Substitutions in a nanobody against a phage ABA sandwich domain-containing protein

Target, a bacterial phage ABA sandwich domain-containing protein: MPTQLYSMIMRDGSRHFGGLPQTRLWYDIRDHTEKLAGAKLTGFVTDHVTEAWIDFEYRGYKFSINDQYGEYWFFVEDPTCPDEILAQVLAHYSLLLEGERDGQ

Starting binder, a 122-residue nanobody: QVQLVESGGGSVQAGGSLRLSCAASGSLDDNAANGWYRQAPGKQRELVAAIFGFDRTSYADFVKGRFTISRDNAKNTVYLQMNSLKPEDTAVYYCKAIEFSFGRRGGVHRYWGQGTQVTVSS

The predicted pose of the binder on its target:
Amino acid sequence: MPTQLYSMIMRDGSRHFGGLPQTRLWYDIRDHTEKLAGAKLTGFVTDHVTEAWIDFEYRGYKFSINDQYGEYWFFVEDPTCPDEILAQVLAHYSLLLEGERDGQ
Amino acid sequence: QVQLVESGGGSVQAGGSLRLSCAASGSLDDNAANGWYRQAPGKQRELVAAIFGFDRTSYADFVKGRFTISRDNAKNTVYLQMNSLKPEDTAVYYCKAIEFSFGRRGGVHRYWGQGTQVTVSS
Repeated sequence: MPTQLYSMIMRDGSRHFGGLPQTRLWYDIRDHTEKLAGAKLTGFVTDHVTEAWIDFEYRGYKFSINDQYGEYWFFVEDPTCPDEILAQVLAHYSLLLEGERDGQ
Repeated sequence: QVQLVESGGGSVQAGGSLRLSCAASGSLDDNAANGWYRQAPGKQRELVAAIFGFDRTSYADFVKGRFTISRDNAKNTVYLQMNSLKPEDTAVYYCKAIEFSFGRRGGVHRYWGQGTQVTVSS
């Protein structure tokens, strides 16, 4: 399934660029960040019950992942981040979260 | 500061329809996520439907196409059209809004309405 990017600009200027199903707990998402070559985990904030924020840097851009409504939502601070980089990030997590998806 | 006010609840016989409204006061981001939850006596609050942006919706499995969530940004109002109602749909229905901020780590701002009662008699 091709990666689909959103162009949703938040009030603070950041971009919501993707969503993936929450098929794994946020601890697995945190650990999976360390497997993206060149990524650096910069934050993991959670109440261990309801939600988590996973922050990382990749290719000079800052990213954040949060879980809402049964999905992981992906954000980049700088909305001018090239779509190629956003697609690489989303594809990396899609390997963990979607596995053998056939079109949703 | 955002306040949410639900309306449109009431009593209806099984098979009937109701339309719930959730009006937001204050400055809610047009890209905020909105949802409806419900809580029946003795049960935990559960997600019914959610809408994010204009084209993304999610529904709980028990909805089975009977409910439709929609948003009118000009009126700052989210709707839940409830058709083919069943007695098991009896609950207090709560509107929820979520705003996201990248610059405020852990900064999901959640707003809840006070709820509106839906009662479906057989």

The site combined a strand surface, including target M8, H16, W53, W73 and F75, with loops bearing target R11, D12, Q68, Y69 and E71. Binder CDR1 met target R11, CDR3 lay across the strands, and framework and CDR residues surrounded target Y69. Numbering runs sequentially along each chain, without an antibody scheme, and all substitutions were in the binder. Structures and binding outcomes alike were computed, not measured.

1. The S101T/V108A variant was predicted to be affinity-neutral. Like the serine, T101 only grazed target D12. Shortening V108 removed its packing against target E51 and W53, while binder R104 reached target W53 and binder K96 gained a backbone hydrogen bond with target Y69, possibly in compensation. The starting design remained the running best.

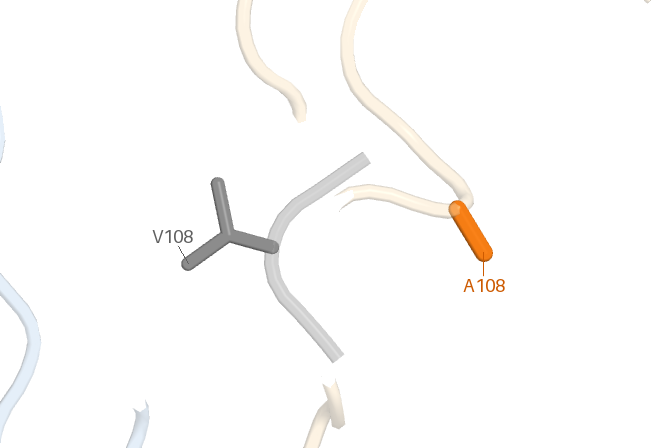
V108A, with the old binder laid onto the new pose and no target residue near enough to draw; close-ups show old side chains in gray, new ones in orange and target residues in blue. The close-ups each come from a single predicted structure, whose polar contacts are dashed; the discussion ignores those that don't recur across predictions.

2. D29G and G103M were evaluated together, and the result was a looser predicted binder than the running best. D29 had packed against target R11 and hydrogen-bonded to its backbone, whereas G103 had no consistent partner. The variant could not be placed reliably, so the cause remained unclear.

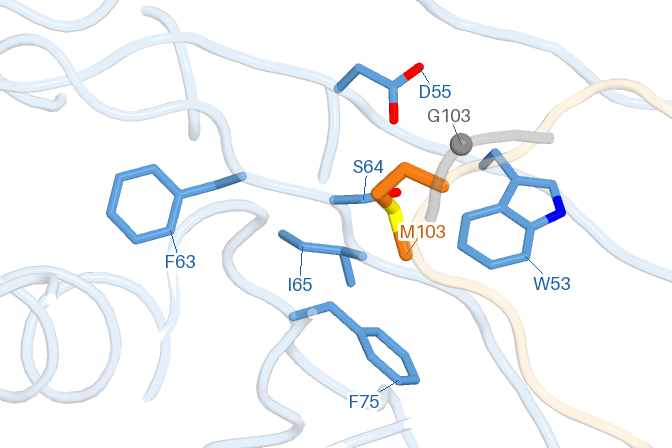
G103M, laid onto the earlier design's pose, near target W53, D55, S64 and F75.

3. With N31W, A50I and F52N, the complex was expected to form less readily. N31 had hydrogen-bonded to the backbone of target I9, A50 had touched target Y69, and F52 had covered target M8, H16 and W73. No dependable pose emerged. Crowding at position 31 and loss of the ring at 52 were both plausible causes.

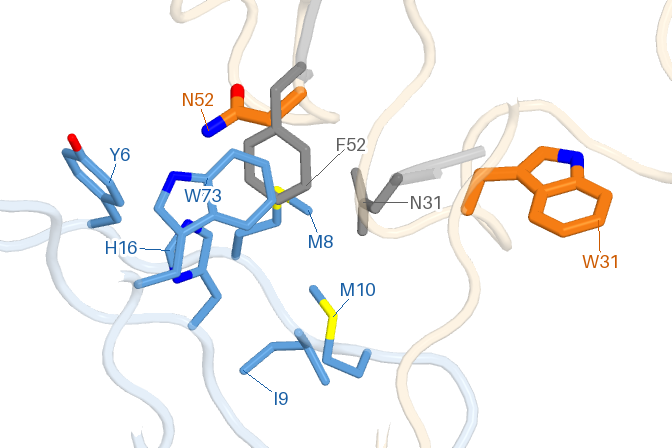
F52N and N31W beside target M8, I9, M10, H16 and W73.

4. Predicted binding under R56N and R110K was preserved. N56 still rested against target Y6 but lost the arginine's hydrogen bond to target H16 and salt bridge with target E71, suggesting that these were dispensable here. K110 kept the positive charge and the salt bridge with target E51. Neither substitution was retained.

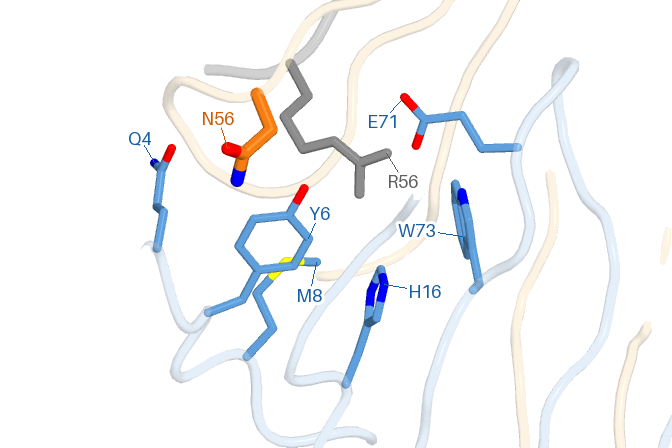
R56N near target Y6, H16 and E71.

5. Carrying L28F, D29Y and I98T, the binder was predicted to bind as before. Position 28 stayed marginal to target R11, and Y29 lost the aspartate's hydrogen bond to that residue's backbone. T98 gave up contact with target Q68 but added a hydrogen bond to target Y69. Gains and losses may have cancelled, and the running best stood.

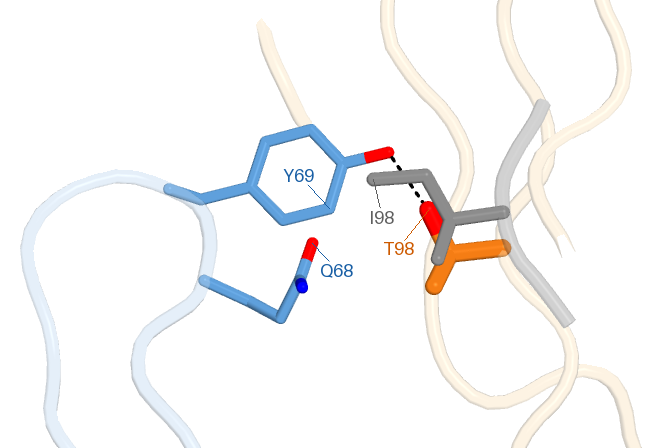
I98T beside target Q68 and Y69.

6. The computed affinity conferred by D29E, A33I and R56V trailed that of the running best. D29 had engaged target R11, A33 had sat against target Y69 and W73, and R56 had reached target Y6, H16 and E71. A branched isoleucine may have crowded the two rings, but there was no trustworthy pose to confirm this.

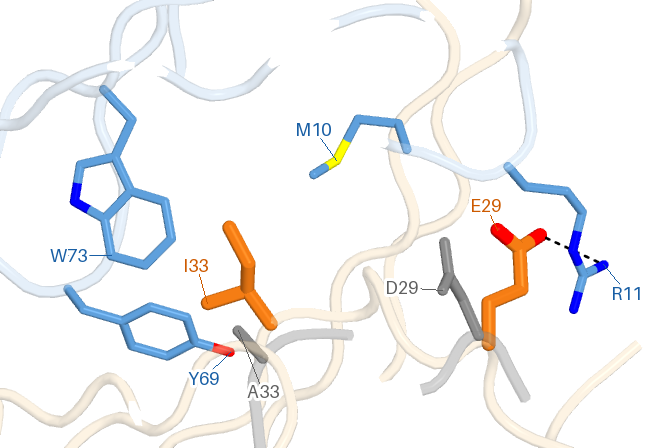
A33I and D29E with target M10, R11, Y69 and W73.

7. The S58N/I98T variant was predicted to enhance affinity and became the running best. S58 had lacked a stable partner, whereas N58 hydrogen-bonded to the backbone of target Y69. T98 again packed against that tyrosine and hydrogen-bonded to it, and binder A33 and K96 gained contacts with it too. Since I98T had also appeared in neutral variant 5, the benefit seemed to depend on the accompanying substitutions.

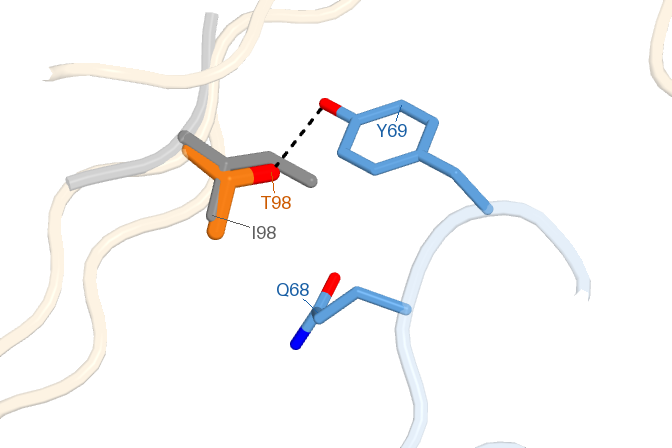
I98T with target Q68 and Y69.

8. N34M and F102M gave a binder modelled to be about as tight as the running best, and were not carried forward. Position 34 still only brushed target Y69. M102 reproduced the phenylalanine's backbone hydrogen bond to target D12 and its packing against target S14, K62 to S64 and F75 to E77. This patch apparently accepted a flexible hydrophobic chain in place of a ring.

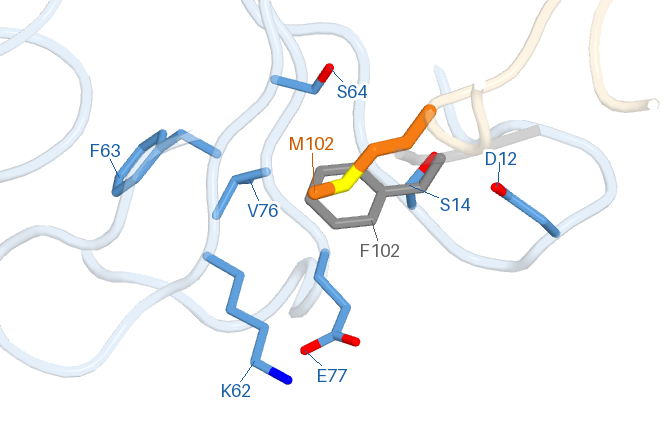
F102M among target D12, S14, K62, F63, S64, V76 and E77.

9. After T98A and G103Y, the complex was predicted to form less readily. Alanine lacks the threonine hydroxyl, and A98 lost both the hydrogen bond and most of the packing with target Y69. Y103 added hydrogen bonds to target D12 and E77, where glycine had made only glancing contacts nearby. The loss at position 98 may have outweighed those additions.

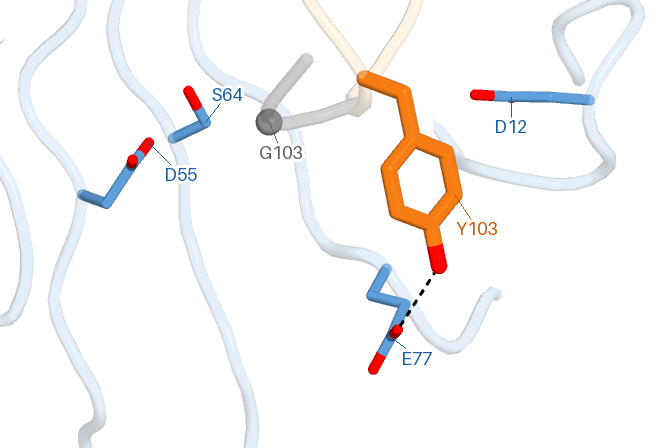
G103Y near target D12, D55, S64 and E77.

10. Modelled binding under G35P and G103E was impaired. G35 had lightly touched target Y69, and G103 had skirted target W53, D55 and S64. The variant had no reliable placement. Proline might have strained the binder backbone, or glutamate might have been repelled by nearby acidic target residues.

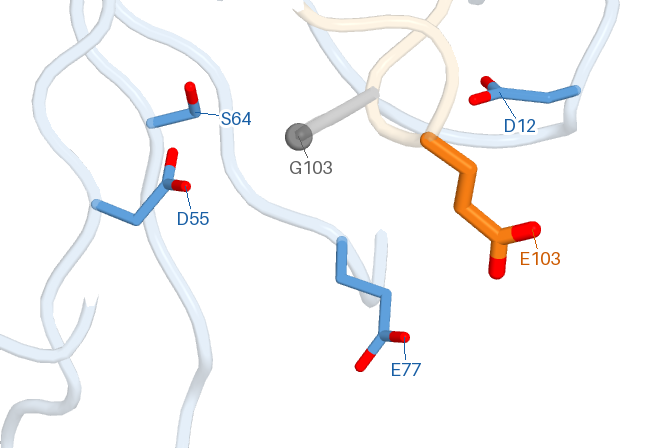
G103E near target D12, D55, S64 and E77.

11. With A50Y, K96R and R110S, the binder was predicted to bind far more readily, and all three were carried forward. A50 had contacted only target Y69, but Y50 also reached target W73 and E71, hydrogen-bonding to the latter. R96 kept the lysine's packing against target Y69 and hydrogen-bonded to the backbone and side chain of target Q68. S110 gave up the salt bridge with target E51. Fuller engagement of the target's Q68 to E71 loop probably explained the gain, although no substitution was isolated.

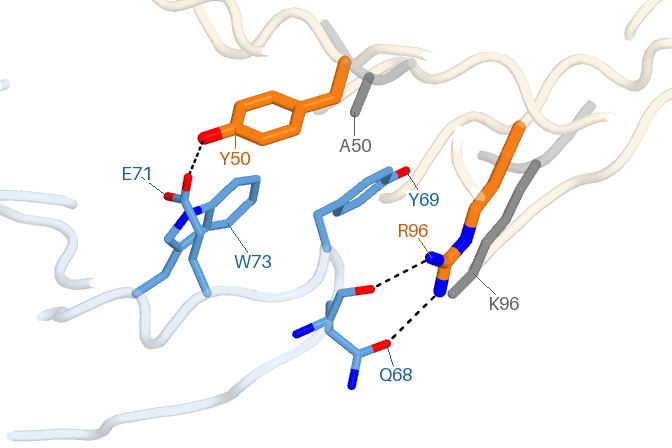
A50Y and K96R with target Q68, Y69, E71 and W73.

12. The predicted affinity conferred by N34M and G107P fell short of the running best. Before and after, position 34 only skimmed target Y69 and position 107 target W53, although binder Y50 lost its packing against target E71. Because N34M had been tolerated in variant 8, a proline restricting the CDR3 backbone was the likelier cause.

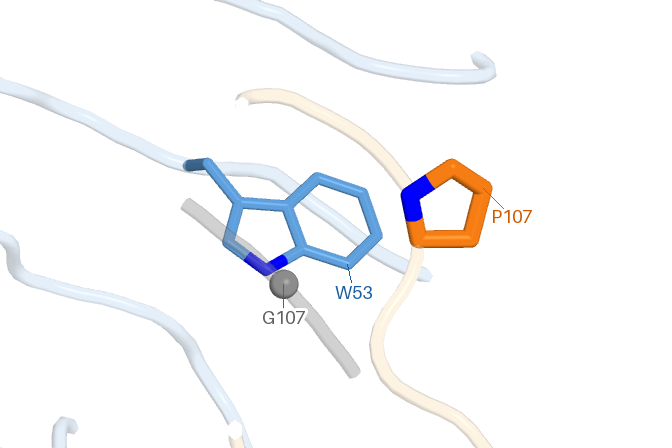
G107P beside target W53, with the old binder laid onto the new pose.

13. The Y50E/G107S variant was computed to reduce affinity sharply. Y50 had lain against target Y69, E71 and W73, while G107 had scarcely met target W53. No credible pose was obtained, but replacing an aromatic ring with a negative charge beside target E71 probably cost packing and introduced repulsion. A contribution from G107S could not be excluded.

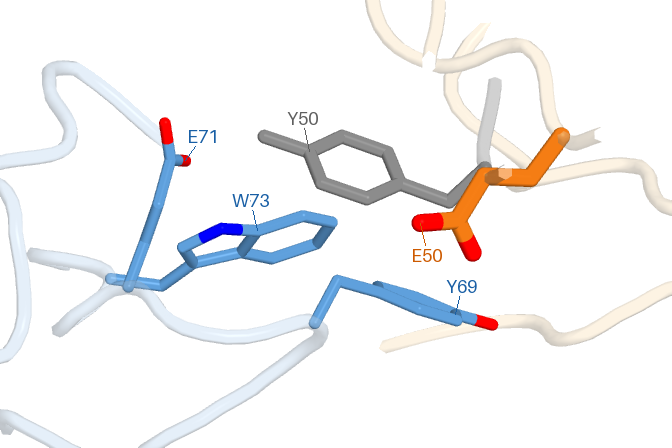
Y50E beside target Y69, E71 and W73.

14. Evaluated together, F100Y and G106N produced a looser predicted binder than the running best. F100 had nestled among target M10, N66, Q68, W73 and F75, whereas Y100 contacted only target W53 and F75. N106 lost the glycine's faint contact with target W53. The added hydroxyl at position 100 may have fitted poorly and displaced the ring.

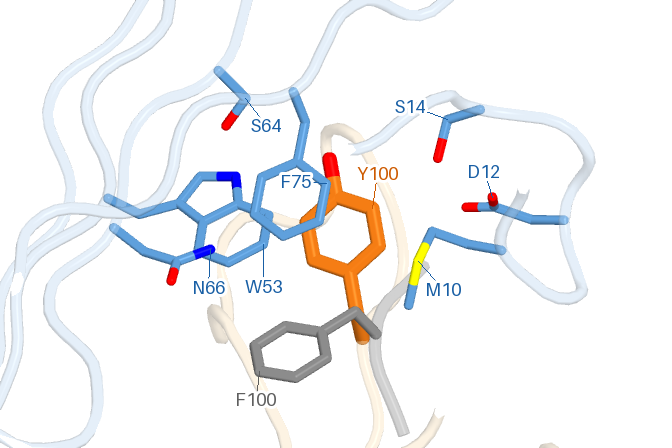
F100Y among target M10, W53, N66 and F75.

15. With F52L, G106P and S110Y, the complex was expected to form far less readily. F52 had spanned target M8, M10, H16, W73 and F75, of which the smaller leucine kept only M8 and W73. P106 touched target V45 and Y110 hydrogen-bonded to target E51, but binder R96 lost contacts with target Q68 and Y69. Reduced packing and a stiffer CDR3 could both have contributed.

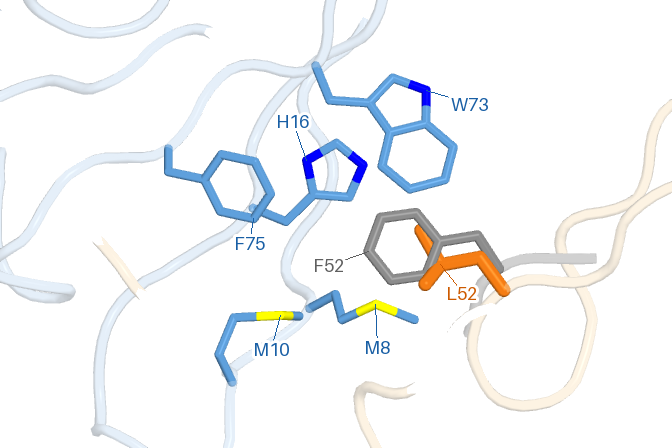
F52L with target M8, M10, H16, W73 and F75.

16. Predicted binding under F52Y and S101F was severely impaired. Y52 gained a hydrogen bond to target H16 but lost contact with target M10 and F75. F101 kept the serine's contact with target D12 and added target R11. Elsewhere, binder A33 and Y37 lost their packing against target W73 and Y69, respectively, suggesting that the added bulk disturbed the wider interface.

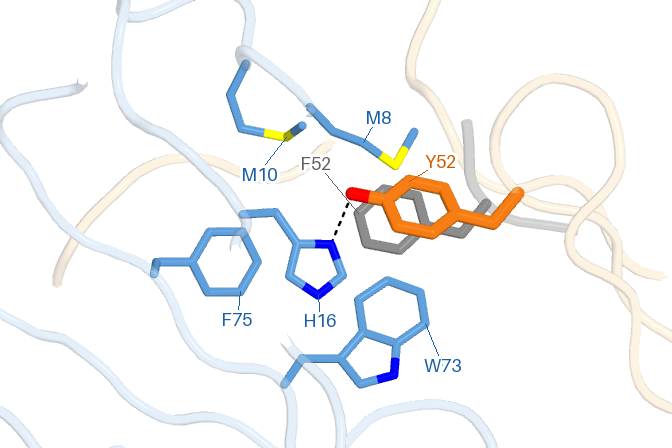
F52Y with target M8, M10, H16, W73 and F75.

17. Carrying F102M and G103R, the binder was predicted to bind more readily, and it became the running best. M102 retained the phenylalanine's contacts. Where G103 had no persistent partner, R103 packed against target D12 and hydrogen-bonded to its backbone, and binder S101 also gained a hydrogen bond to that aspartate. As F102M had appeared in neutral variant 8, arginine was the likelier contributor. Its charge may have suited the acidic surroundings, although no salt bridge was seen.

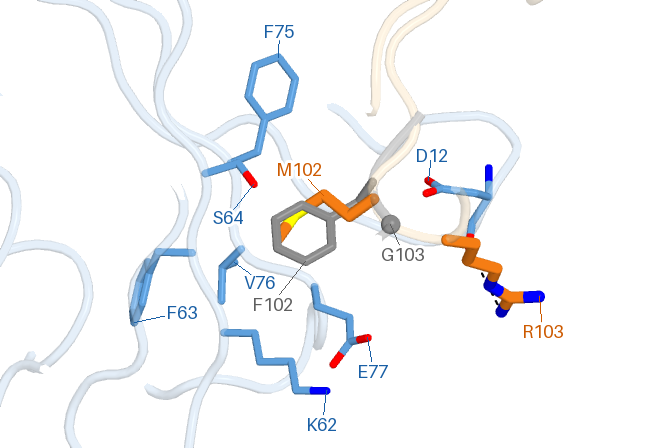
F102M and G103R with target D12, K62, F63, S64, F75, V76 and E77.

The best design overall was variant 17, which combined A50Y, S58N, K96R, I98T, F102M, G103R and R110S. It was predicted to bind far better than the starting design, with moderate confidence in the modelled interface.

Final sequence: QVQLVESGGGSVQAGGSLRLSCAASGSLDDNAANGWYRQAPGKQRELVAYIFGFDRTNYADFVKGRFTISRDNAKNTVYLQMNSLKPEDTAVYYCRATEFSMRRRGGVHSYWGQGTQVTVSS

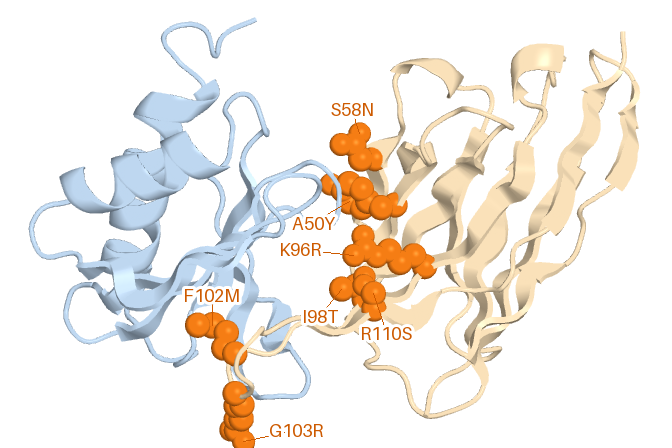
The final complex, with the target in pale blue, the binder in pale orange and side chains that differ from the start as orange spheres.

Taken together, the predictions favored a binder that enclosed target Y69 and hydrogen-bonded along its loop. Binder Y50 offered a ring and a hydroxyl toward target E71, which binder N58 also bonded in the final design. A long donor, R96, reached target Q68, and a small hydroxyl-bearing residue, T98, held target Y69. On the strands, the predictions favored phenylalanine at binder positions 52 and 100, against target M10, W73 and F75, and either phenylalanine or methionine at 102. Polar binder residues S27, D29 and E99 served target R11, while S101 and R103 served target D12.

The predictions disfavored variants with smaller side chains at binder position 52, tyrosine at 52 or 100, alanine at 98, glutamate at 50 or 103, or proline in place of glycine at 35, 106 or 107. Each was tested alongside other substitutions, so these cautions remain inferences. In general, new hydrogen bonds were favored only when the hydrophobic packing at the center of the site was also kept.